# Editing a minibinder against a bacterial HPt domain

The binder covers a largely helical face of a bacterial HPt domain-containing protein. This surface combines a leucine-rich patch, some exposed glycines and a loop bearing a tyrosine, with charged residues around the edges. The binder has 64 residues and meets it with three helices.

Target sequence: MFDNIFDWNLAISRAGGNKDLAHELTGLLAETIKELKPKISEAWASGQIDIASQLTHKLHGGVAYTGAQALQAAAKKFEQATKAGSKDASTYEELYNAMLAFETFVKELD

Starting binder sequence: NPPPESEFERRIIELYARASRELLEAGDIDVEAIRAAVKEVGDENEELAELIDRRLDEVEREVQ

Computed backbone of the complex, before any changes:
């Protein structure tokens, strides 16, 4: 089964059953992606792979507390690949697309 | 003061602390479910889970 873009049951479970907390964590992730996505993209485009990895590490550490399964998986793969010295673009493209998919999802929550 | 690793992580920690404080002040046993959830996620991210856990200990001392 594909990781979905966002799983509300998972988000609530990771918030200990607290729906308000799950919503707050989701909103915080959205704010964080607005900041980090362009920085990760610029670092990658500039060949600054270590910086892109460090920024993704910051994102990955917190995304696990939400329901953003596709983003969580993509961030983990990208960080692992770049820490191993890989310059392959496939994990970057997966991460970028997962961030876009999450942003689209959040826009529809209004 | 020793900050969390990032602003994102710091704000996560404080959101959990706020939720836990509200439950503790209301006498709601669901605060125990928050602890369990943090431990469950902690298998993937020990550092942040430890920071949350320590912050929740502080909240518990402040309330109880």
């Amino acid at each position: 089964m594909f990781d979905n873009i966002f799983d509300w049951n998972l988000a609530i479970s990771r918030a200990g059953g607290n729906k308000d907390l799950a919503h707050e964590l989701t909103g915080l992730l959205a704010e964080t992606i607005k900041e980090l996505k362009p920085k990760i993209s610029e670092a990658w485009a500039s060949g600054q792979i270590d910086i892109a990895s460090q920024l993704t590490h910051k994102l990955h550490g917190g995304v696990a507390y939400t329901g953003a399964q596709a983003l969580q998986a993509a961030a983990k793969k990208f960080e692992q690949a770049t820490k191993a010295g890989s310059k392959d673009a496939s994990t970057y493209e997966e991460l970028y697309n997962a961030m876009l998919a999450f942003e689209t999802f959040v826009k529809e929550l209004d | 003061n020793p900050p969390p690793e990032s602003e994102f992580e710091r704000r996560i920690i404080e959101l959990y602390a706020r939720a836990s404080r509200e439950l503790l002040e209301a006498g709601d046993i669901d605060v125990e479910a928050i602890r369990a959830a943090v431990k469950e996620v902690g298998d993937e991210n020990e550092e942040l889970a430890e920071l949350i856990d320590r912050r929740l200990d502080e909240v518990e001392r402040e309330v109880q």

All structures and binding effects here are model predictions, and experiments might show something different.

## Trial 1: Y16→L and N45→H

Binder Y16, in helix 1, hydrogen-bonds to the backbone of target R14 and rests against target L21, L25 and Y65. Binder N45, in a loop, hydrogen-bonds to the backbone of target G61. Once Y16→L and N45→H are introduced, the binder is predicted to bind more weakly, so the starting design stays.

Leucine loses target R14 and L25, and binder A49 loses its backbone hydrogen bond to target Y65. The histidine makes new hydrogen bonds to target H57, which apparently do not compensate.

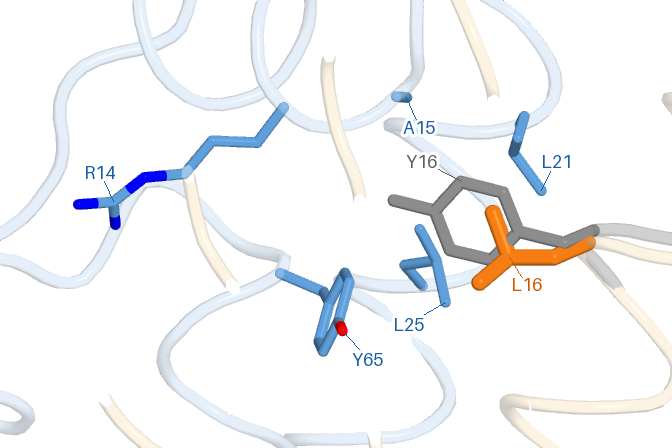
Y16→L beside target R14, A15, L21, L25 and Y65, with the old side chain gray, the new one orange and target residues blue. The close-ups each come from a single predicted structure, whose polar contacts are dashed; the text counts only contacts that most of the models share.

## Trial 2: F8→L and L15→K

In helix 1, binder F8 nestles among target L28, L29, T32, L59 and G62, while L15 lies against target E24, L25 and L28. With F8→L and L15→K under evaluation, the computed result is a looser binder than the best design so far.

The lysine keeps its neighbors and adds a salt bridge to target E24, but the new leucine reaches only target L28. Underfilling the space the phenyl ring occupied is the likelier cost.

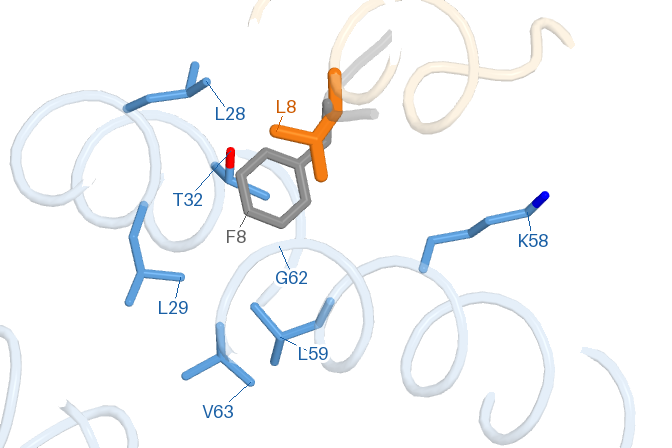
F8→L among target L28, L29, T32, K58, L59, G62 and V63.

## Trial 3: A37→L and A49→G

Binder A37, in helix 2, touches target R14, and the backbone of A49, in helix 3, hydrogen-bonds to target Y65. The variant with A37→L and A49→G is expected to bind far more weakly than the best design so far.

The leucine extends to target S13, binder A33 leaves target G16, and the glycine only grazes target Y65. Extra bulk may displace helix 2, and glycine's flexibility may loosen helix 3.

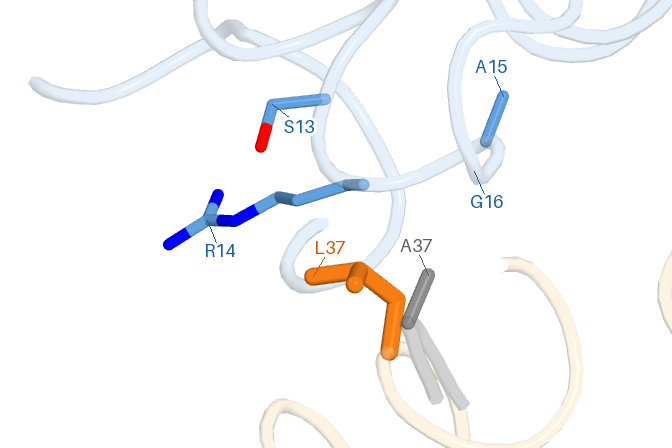
A37→L near target S13, R14, A15 and G16.

## Trial 4: R11→M and L15→R

Binder R11 forms a salt bridge with target E31 and shares target L28 with binder L15, which also touches target E24 and L25. Once R11→M and L15→R are made, predicted binding is neither tighter nor weaker, and the edits are not kept.

Methionine still touches target L28 but cannot pair with E31. The new arginine gives up target L25 and pairs with E24, so one salt bridge may simply replace another.

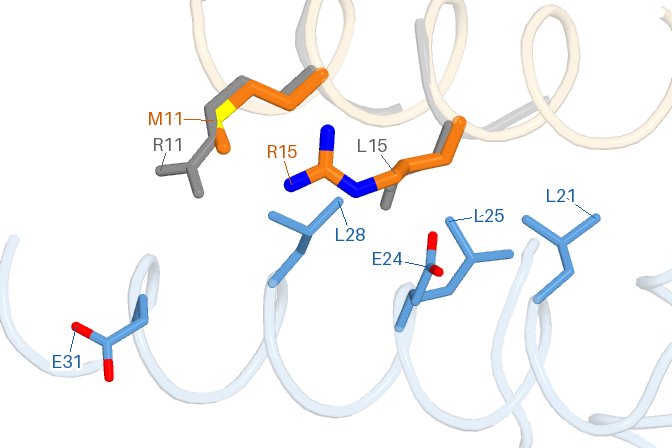
L15→R and R11→M with target L21, E24, L25, L28 and E31.

## Trial 5: L15→F, Y16→E and V38→L

Binder L15 and Y16 together cover target L21, L25 and L28, while V38, in helix 2, has no steady target contact. Evaluating L15→F, Y16→E and V38→L gives a far looser predicted binder than the best design so far.

No reliable binding arrangement emerges. A carboxylate beside leucines is a plausible liability, but the two larger side chains could also contribute.

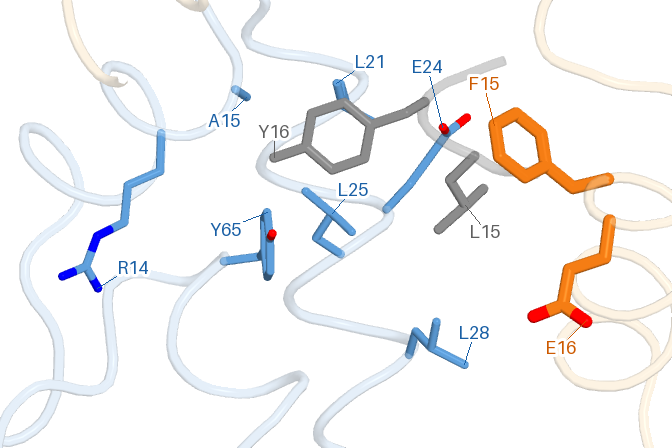
L15→F and Y16→E, with the variant laid onto the earlier design's pose, near target R14, A15, L21, E24, L25, L28 and Y65.

## Trial 6: R11→M and I12→R

Binder R11 pairs with target E31, and its neighbor I12 sits against target L25 and G62. The variant with R11→M and I12→R is predicted to bind far more weakly than the best design so far.

Its placement on the target is uncertain. Since R11→M was tolerated in trial 4, suspicion falls on I12→R, which brings a long, charged side chain into a nonpolar spot.

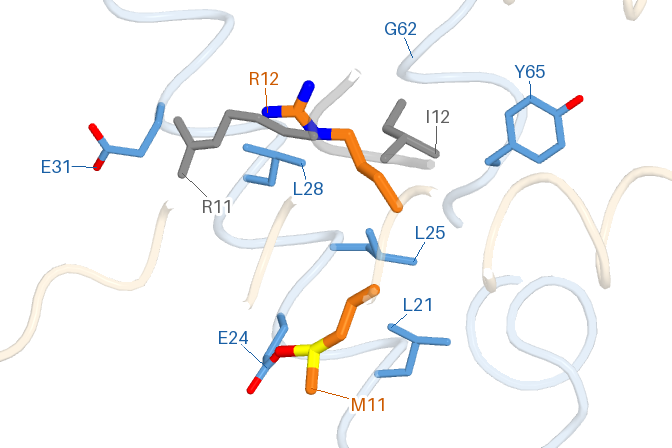
I12→R and R11→M with target L21, E24, L25, L28, E31, G62 and Y65.

## Trial 7: E5→D and A33→L

Binder E5, in the opening loop, has no steady target contact, and A33, in helix 2, touches target G16. Once E5→D and A33→L are introduced, the binder is predicted to bind more tightly. Both edits are carried forward in the new best design so far.

The aspartate brushes target H57 and K58, the leucine stays on G16, and binder E44 gains contact with target A64. An acid near a lysine may help, as may better coverage of the glycine, but the two cannot be separated.

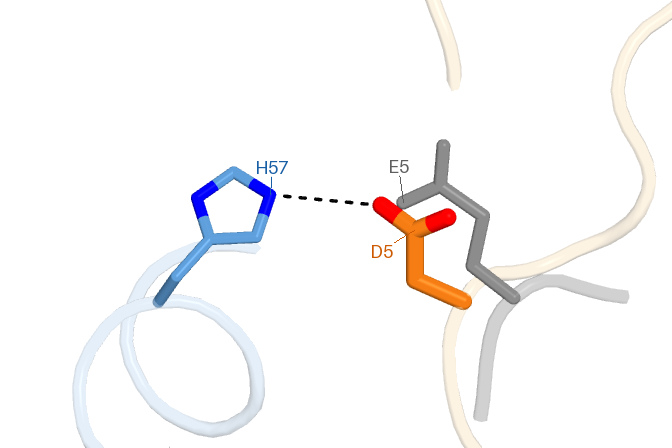
E5→D beside target H57.

## Trial 8: L33→S and A49→W

Binder L33 now covers target G16, and A49 has its backbone hydrogen bond to target Y65. With L33→S and A49→W under evaluation, the modelled binder is looser than the best design so far.

Both interactions survive, so the contacts do not explain the decline.

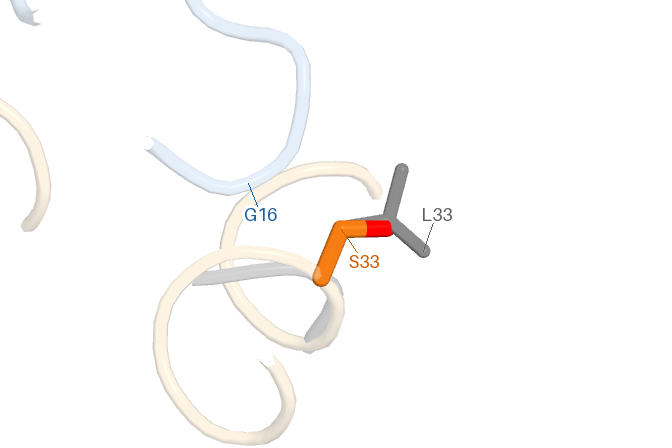
L33→S beside target G16.

## Trial 9: Y16→D, A37→V and L48→Q

Binder Y16 and L48, the latter in helix 3, both lean on target Y65, and A37 touches target R14. The variant with Y16→D, A37→V and L48→Q is expected to bind far more weakly than the best design so far.

It finds no dependable pose. Making two neighbors of the target's tyrosine more polar may undermine that cluster, though valine's added bulk could matter too.

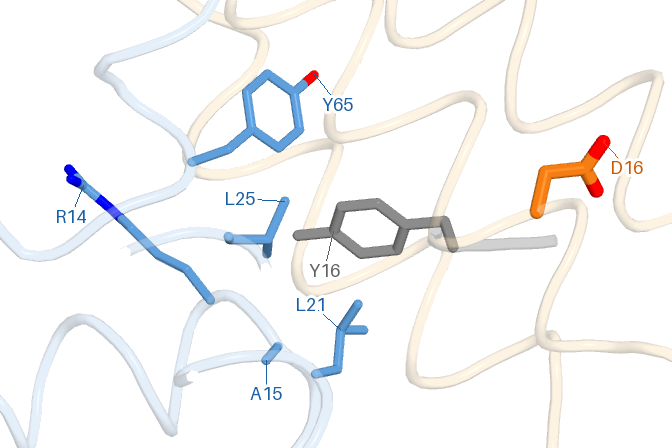
Y16→D, with the variant laid onto the earlier design's pose, near target R14, A15, L21, L25 and Y65.

## Trial 10: L33→H, A37→Y and N45→L

Binder L33 touches target G16, A37 touches target R14, and N45 hydrogen-bonds to the backbone of target G61. Once L33→H, A37→Y and N45→L are in place, predicted binding becomes far weaker.

The tyrosine hydrogen-bonds to target R14 and the backbone of A64. However, the histidine leaves target G16, leucine cannot keep the hydrogen bond to G61, and binder F8 loses target L29 and L59. A bulky residue may gain local contacts while unseating the binder elsewhere.

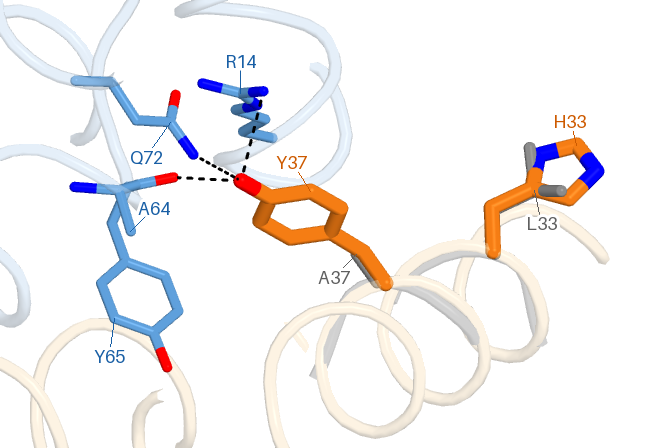
A37→Y and L33→H, with the old binder laid onto the new pose, near target R14, A64, Y65 and Q72.

## Trial 11: L33→K and E46→P

Binder L33 rests on target G16, while E46, at the start of helix 3, has no steady target contact. Evaluating L33→K and E46→P gives a binder predicted to be about as tight as the best design so far, which stays in place.

Lysine still touches target G16, perhaps using its long carbon chain much as leucine would. The proline stays clear of the target, in a first helical turn where proline is often tolerated.

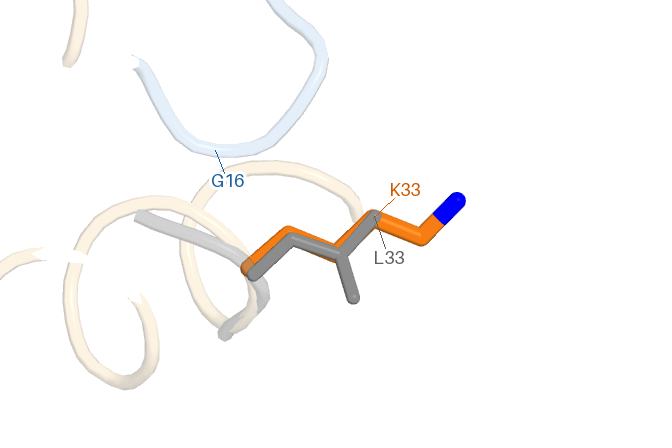
L33→K beside target G16.

## Trial 12: Y16→E and I34→H

Binder Y16 spans target R14, L21, L25 and Y65, while I34, in helix 2, only skims target A15, G16 and N18. The variant with Y16→E and I34→H is predicted to show weaker binding than the best design so far.

Both new residues make only faint contact. Binder L33 also leaves target G16, and binder N45 loses its hydrogen bond. Glutamate appears to be a poor substitute for a ring on this nonpolar surface.

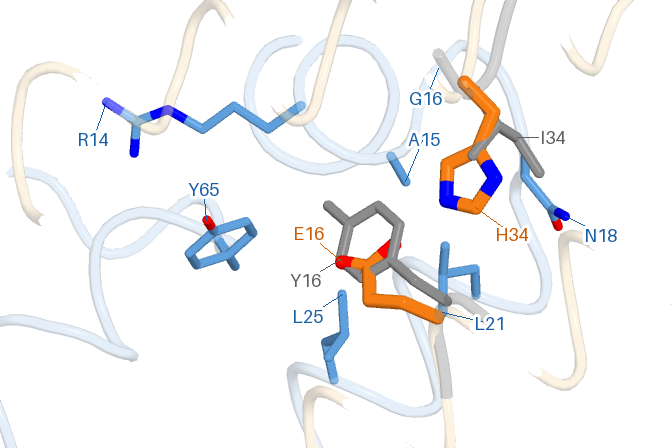
Y16→E and I34→H with target R14, A15, G16, N18, L21, L25 and Y65.

## Trial 13: F8→I, A37→L and L48→K

Binder F8 sits in the target's leucine-rich patch, A37 meets target R14, and L48 meets target Y65. Once F8→I, A37→L and L48→K are introduced, the binder is predicted to be far weaker.

No trustworthy pose is found. The edits remove a ring, enlarge a small residue and add a charge at a nonpolar contact, and any of these might be responsible.

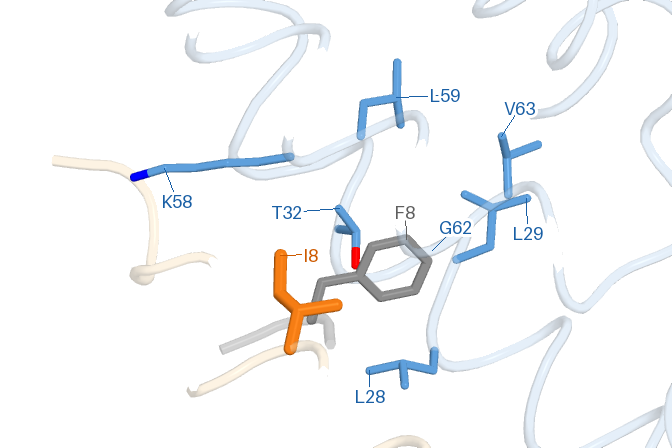
F8→I among target L28, L29, T32, K58, L59, G62 and V63.

## Trial 14: F8→M and Y16→M

Binder F8 reaches target L28, L29, T32, L59 and G62, and Y16 reaches target R14, L21, L25 and Y65. With F8→M and Y16→M under evaluation, the computed binder is looser than the best design so far.

Binder M8 keeps all of these partners except target L29, but M16 retains only target Y65. Binder I12, L15 and N45 also lose interactions, suggesting that flexible chains seat the binder less firmly than the two rings.

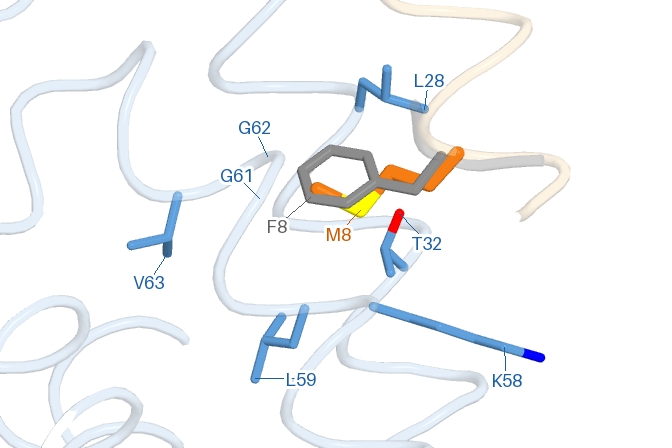
F8→M among target L28, T32, K58, L59, G61, G62 and V63.

## Trial 15: P3→Q, R18→K and D28→S

Binder P3 and D28 lie in loops without steady target contact, while R18, in helix 1, forms a salt bridge with target E24. The variant with P3→Q, R18→K and D28→S is expected to bind more strongly than the best design so far, and it takes over with all three edits.

Lysine preserves the salt bridge, the loop residues remain off the target, and binder E9 gains contact with target G61. These modest changes do not clearly explain the gain.

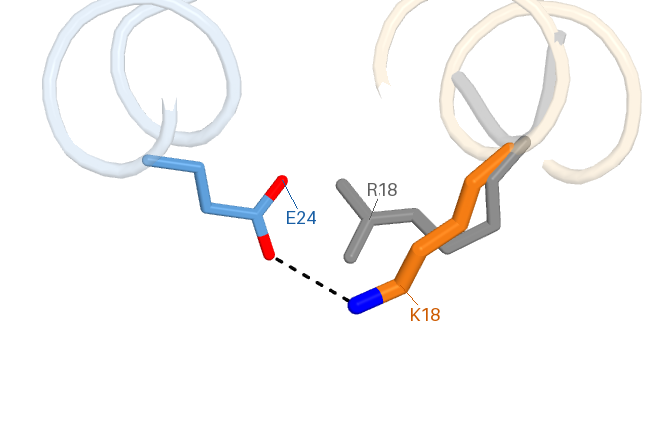
R18→K beside target E24.

## Trial 16: L23→F, I34→F and L48→T

Binder L23, in helix 1, grazes target N18, I34 grazes target A15, G16 and N18, and L48 lies against target Y65. Once L23→F, I34→F and L48→T are made, predicted binding becomes far weaker.

The pose shifts, bringing binder F23 to target G61 and leaving F34 and T48 without steady contacts. Binder D5 loses a hydrogen bond to target H57, and binder F8 loses target L59. Added bulk and reduced support for the target's tyrosine may both contribute.

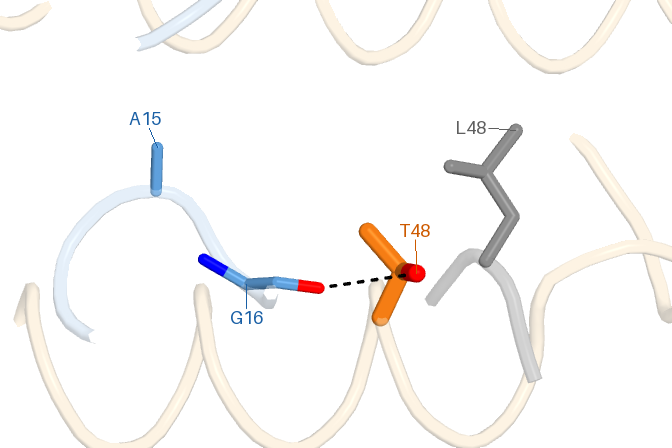
L48→T, with the old binder laid onto the new pose, shown with target A15 and G16.

## Trial 17: Y16→M, V41→G and R54→Q

Binder Y16 and V41, the latter in helix 2, both contact target R14 and Y65, while R54, in helix 3, has no steady target contact. Evaluating Y16→M, V41→G and R54→Q gives a binder predicted to be about as tight as the best design so far, and the edits are not kept.

Methionine keeps only target Y65, which the glycine scarcely reaches. The backbone hydrogen bond to that tyrosine passes from binder A49 to V38, and binder E44 gains a salt bridge with target K76. These gains may offset the losses, so Y16 seems replaceable in some settings.

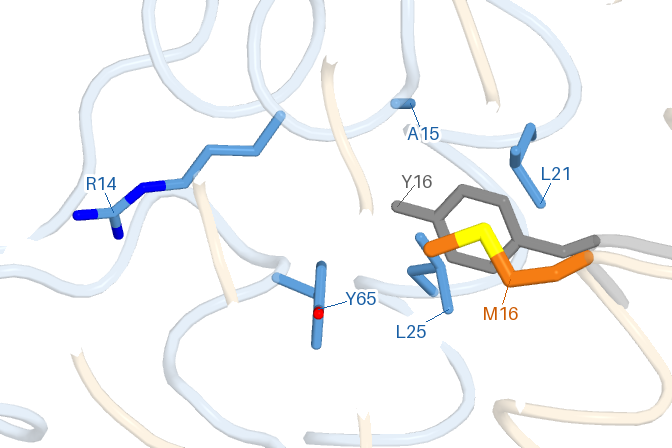
Y16→M with target R14, A15, L21, L25 and Y65.

## Trial 18: Y16→I and A19→S

Binder Y16 links target R14, L21, L25 and Y65, and A19, a turn further along helix 1, touches target L21. The variant with Y16→I and A19→S is expected to show weaker binding than the best design so far.

Serine keeps target L21, but isoleucine loses R14 and L25. Binder K18, E44 and A49 also lose polar interactions with target E24, Q72 and Y65, respectively. As with leucine in trial 1, a shorter chain without a hydroxyl seems to replace tyrosine only in part.

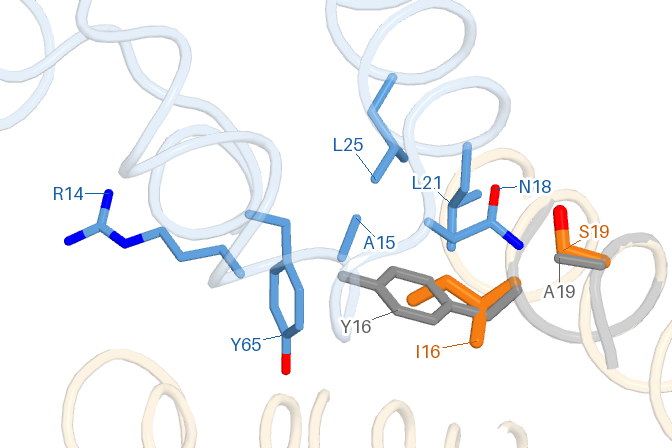
Y16→I and A19→S with target R14, A15, N18, L21, L25 and Y65.

## The final design

The overall best design comes from trial 15 and carries P3→Q, E5→D, R18→K, D28→S and A33→L. It is predicted to bind far better than the starting design, with a confidently modelled interface.

Final binder sequence: NPQPDSEFERRIIELYAKASRELLEAGSIDVELIRAAVKEVGDENEELAELIDRRLDEVEREVQ

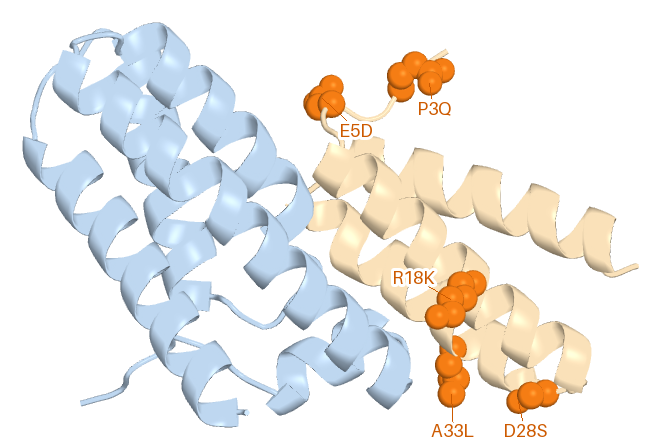
The final complex, with the target pale blue, the binder pale orange and side chains that differ from the start as orange spheres.

## What this target wants from a binder

Because edits always came in groups, preferences at single positions are inferences. The predictions favor a nonpolar face on binder helix 1, with phenylalanine at 8 reaching target L28, L29 and L59, and isoleucine at 12 against target L25 and G62. They favor tyrosine at 16, which combines packing with a hydrogen bond to the backbone of target R14. Binder V41, L48 and I52 gather around target Y65, while A49 and N45 hydrogen-bond to target Y65 and G61.

The edges appear more forgiving. Binder position 33 accepts leucine or lysine over target G16, and 15 can accept arginine alongside R11→M. In the final model, binder R11 and K18 pair with target E31 and E24, and binder D5 hydrogen-bonds to target H57.

The predictions favor keeping alanine at binder position 37 and leucine at 48, since every variant that changed either fared far worse. They argue against replacing the ring at 8, placing arginine at 12 or putting an acid at 16. New contacts seem worthwhile mainly when this central packing stays in place.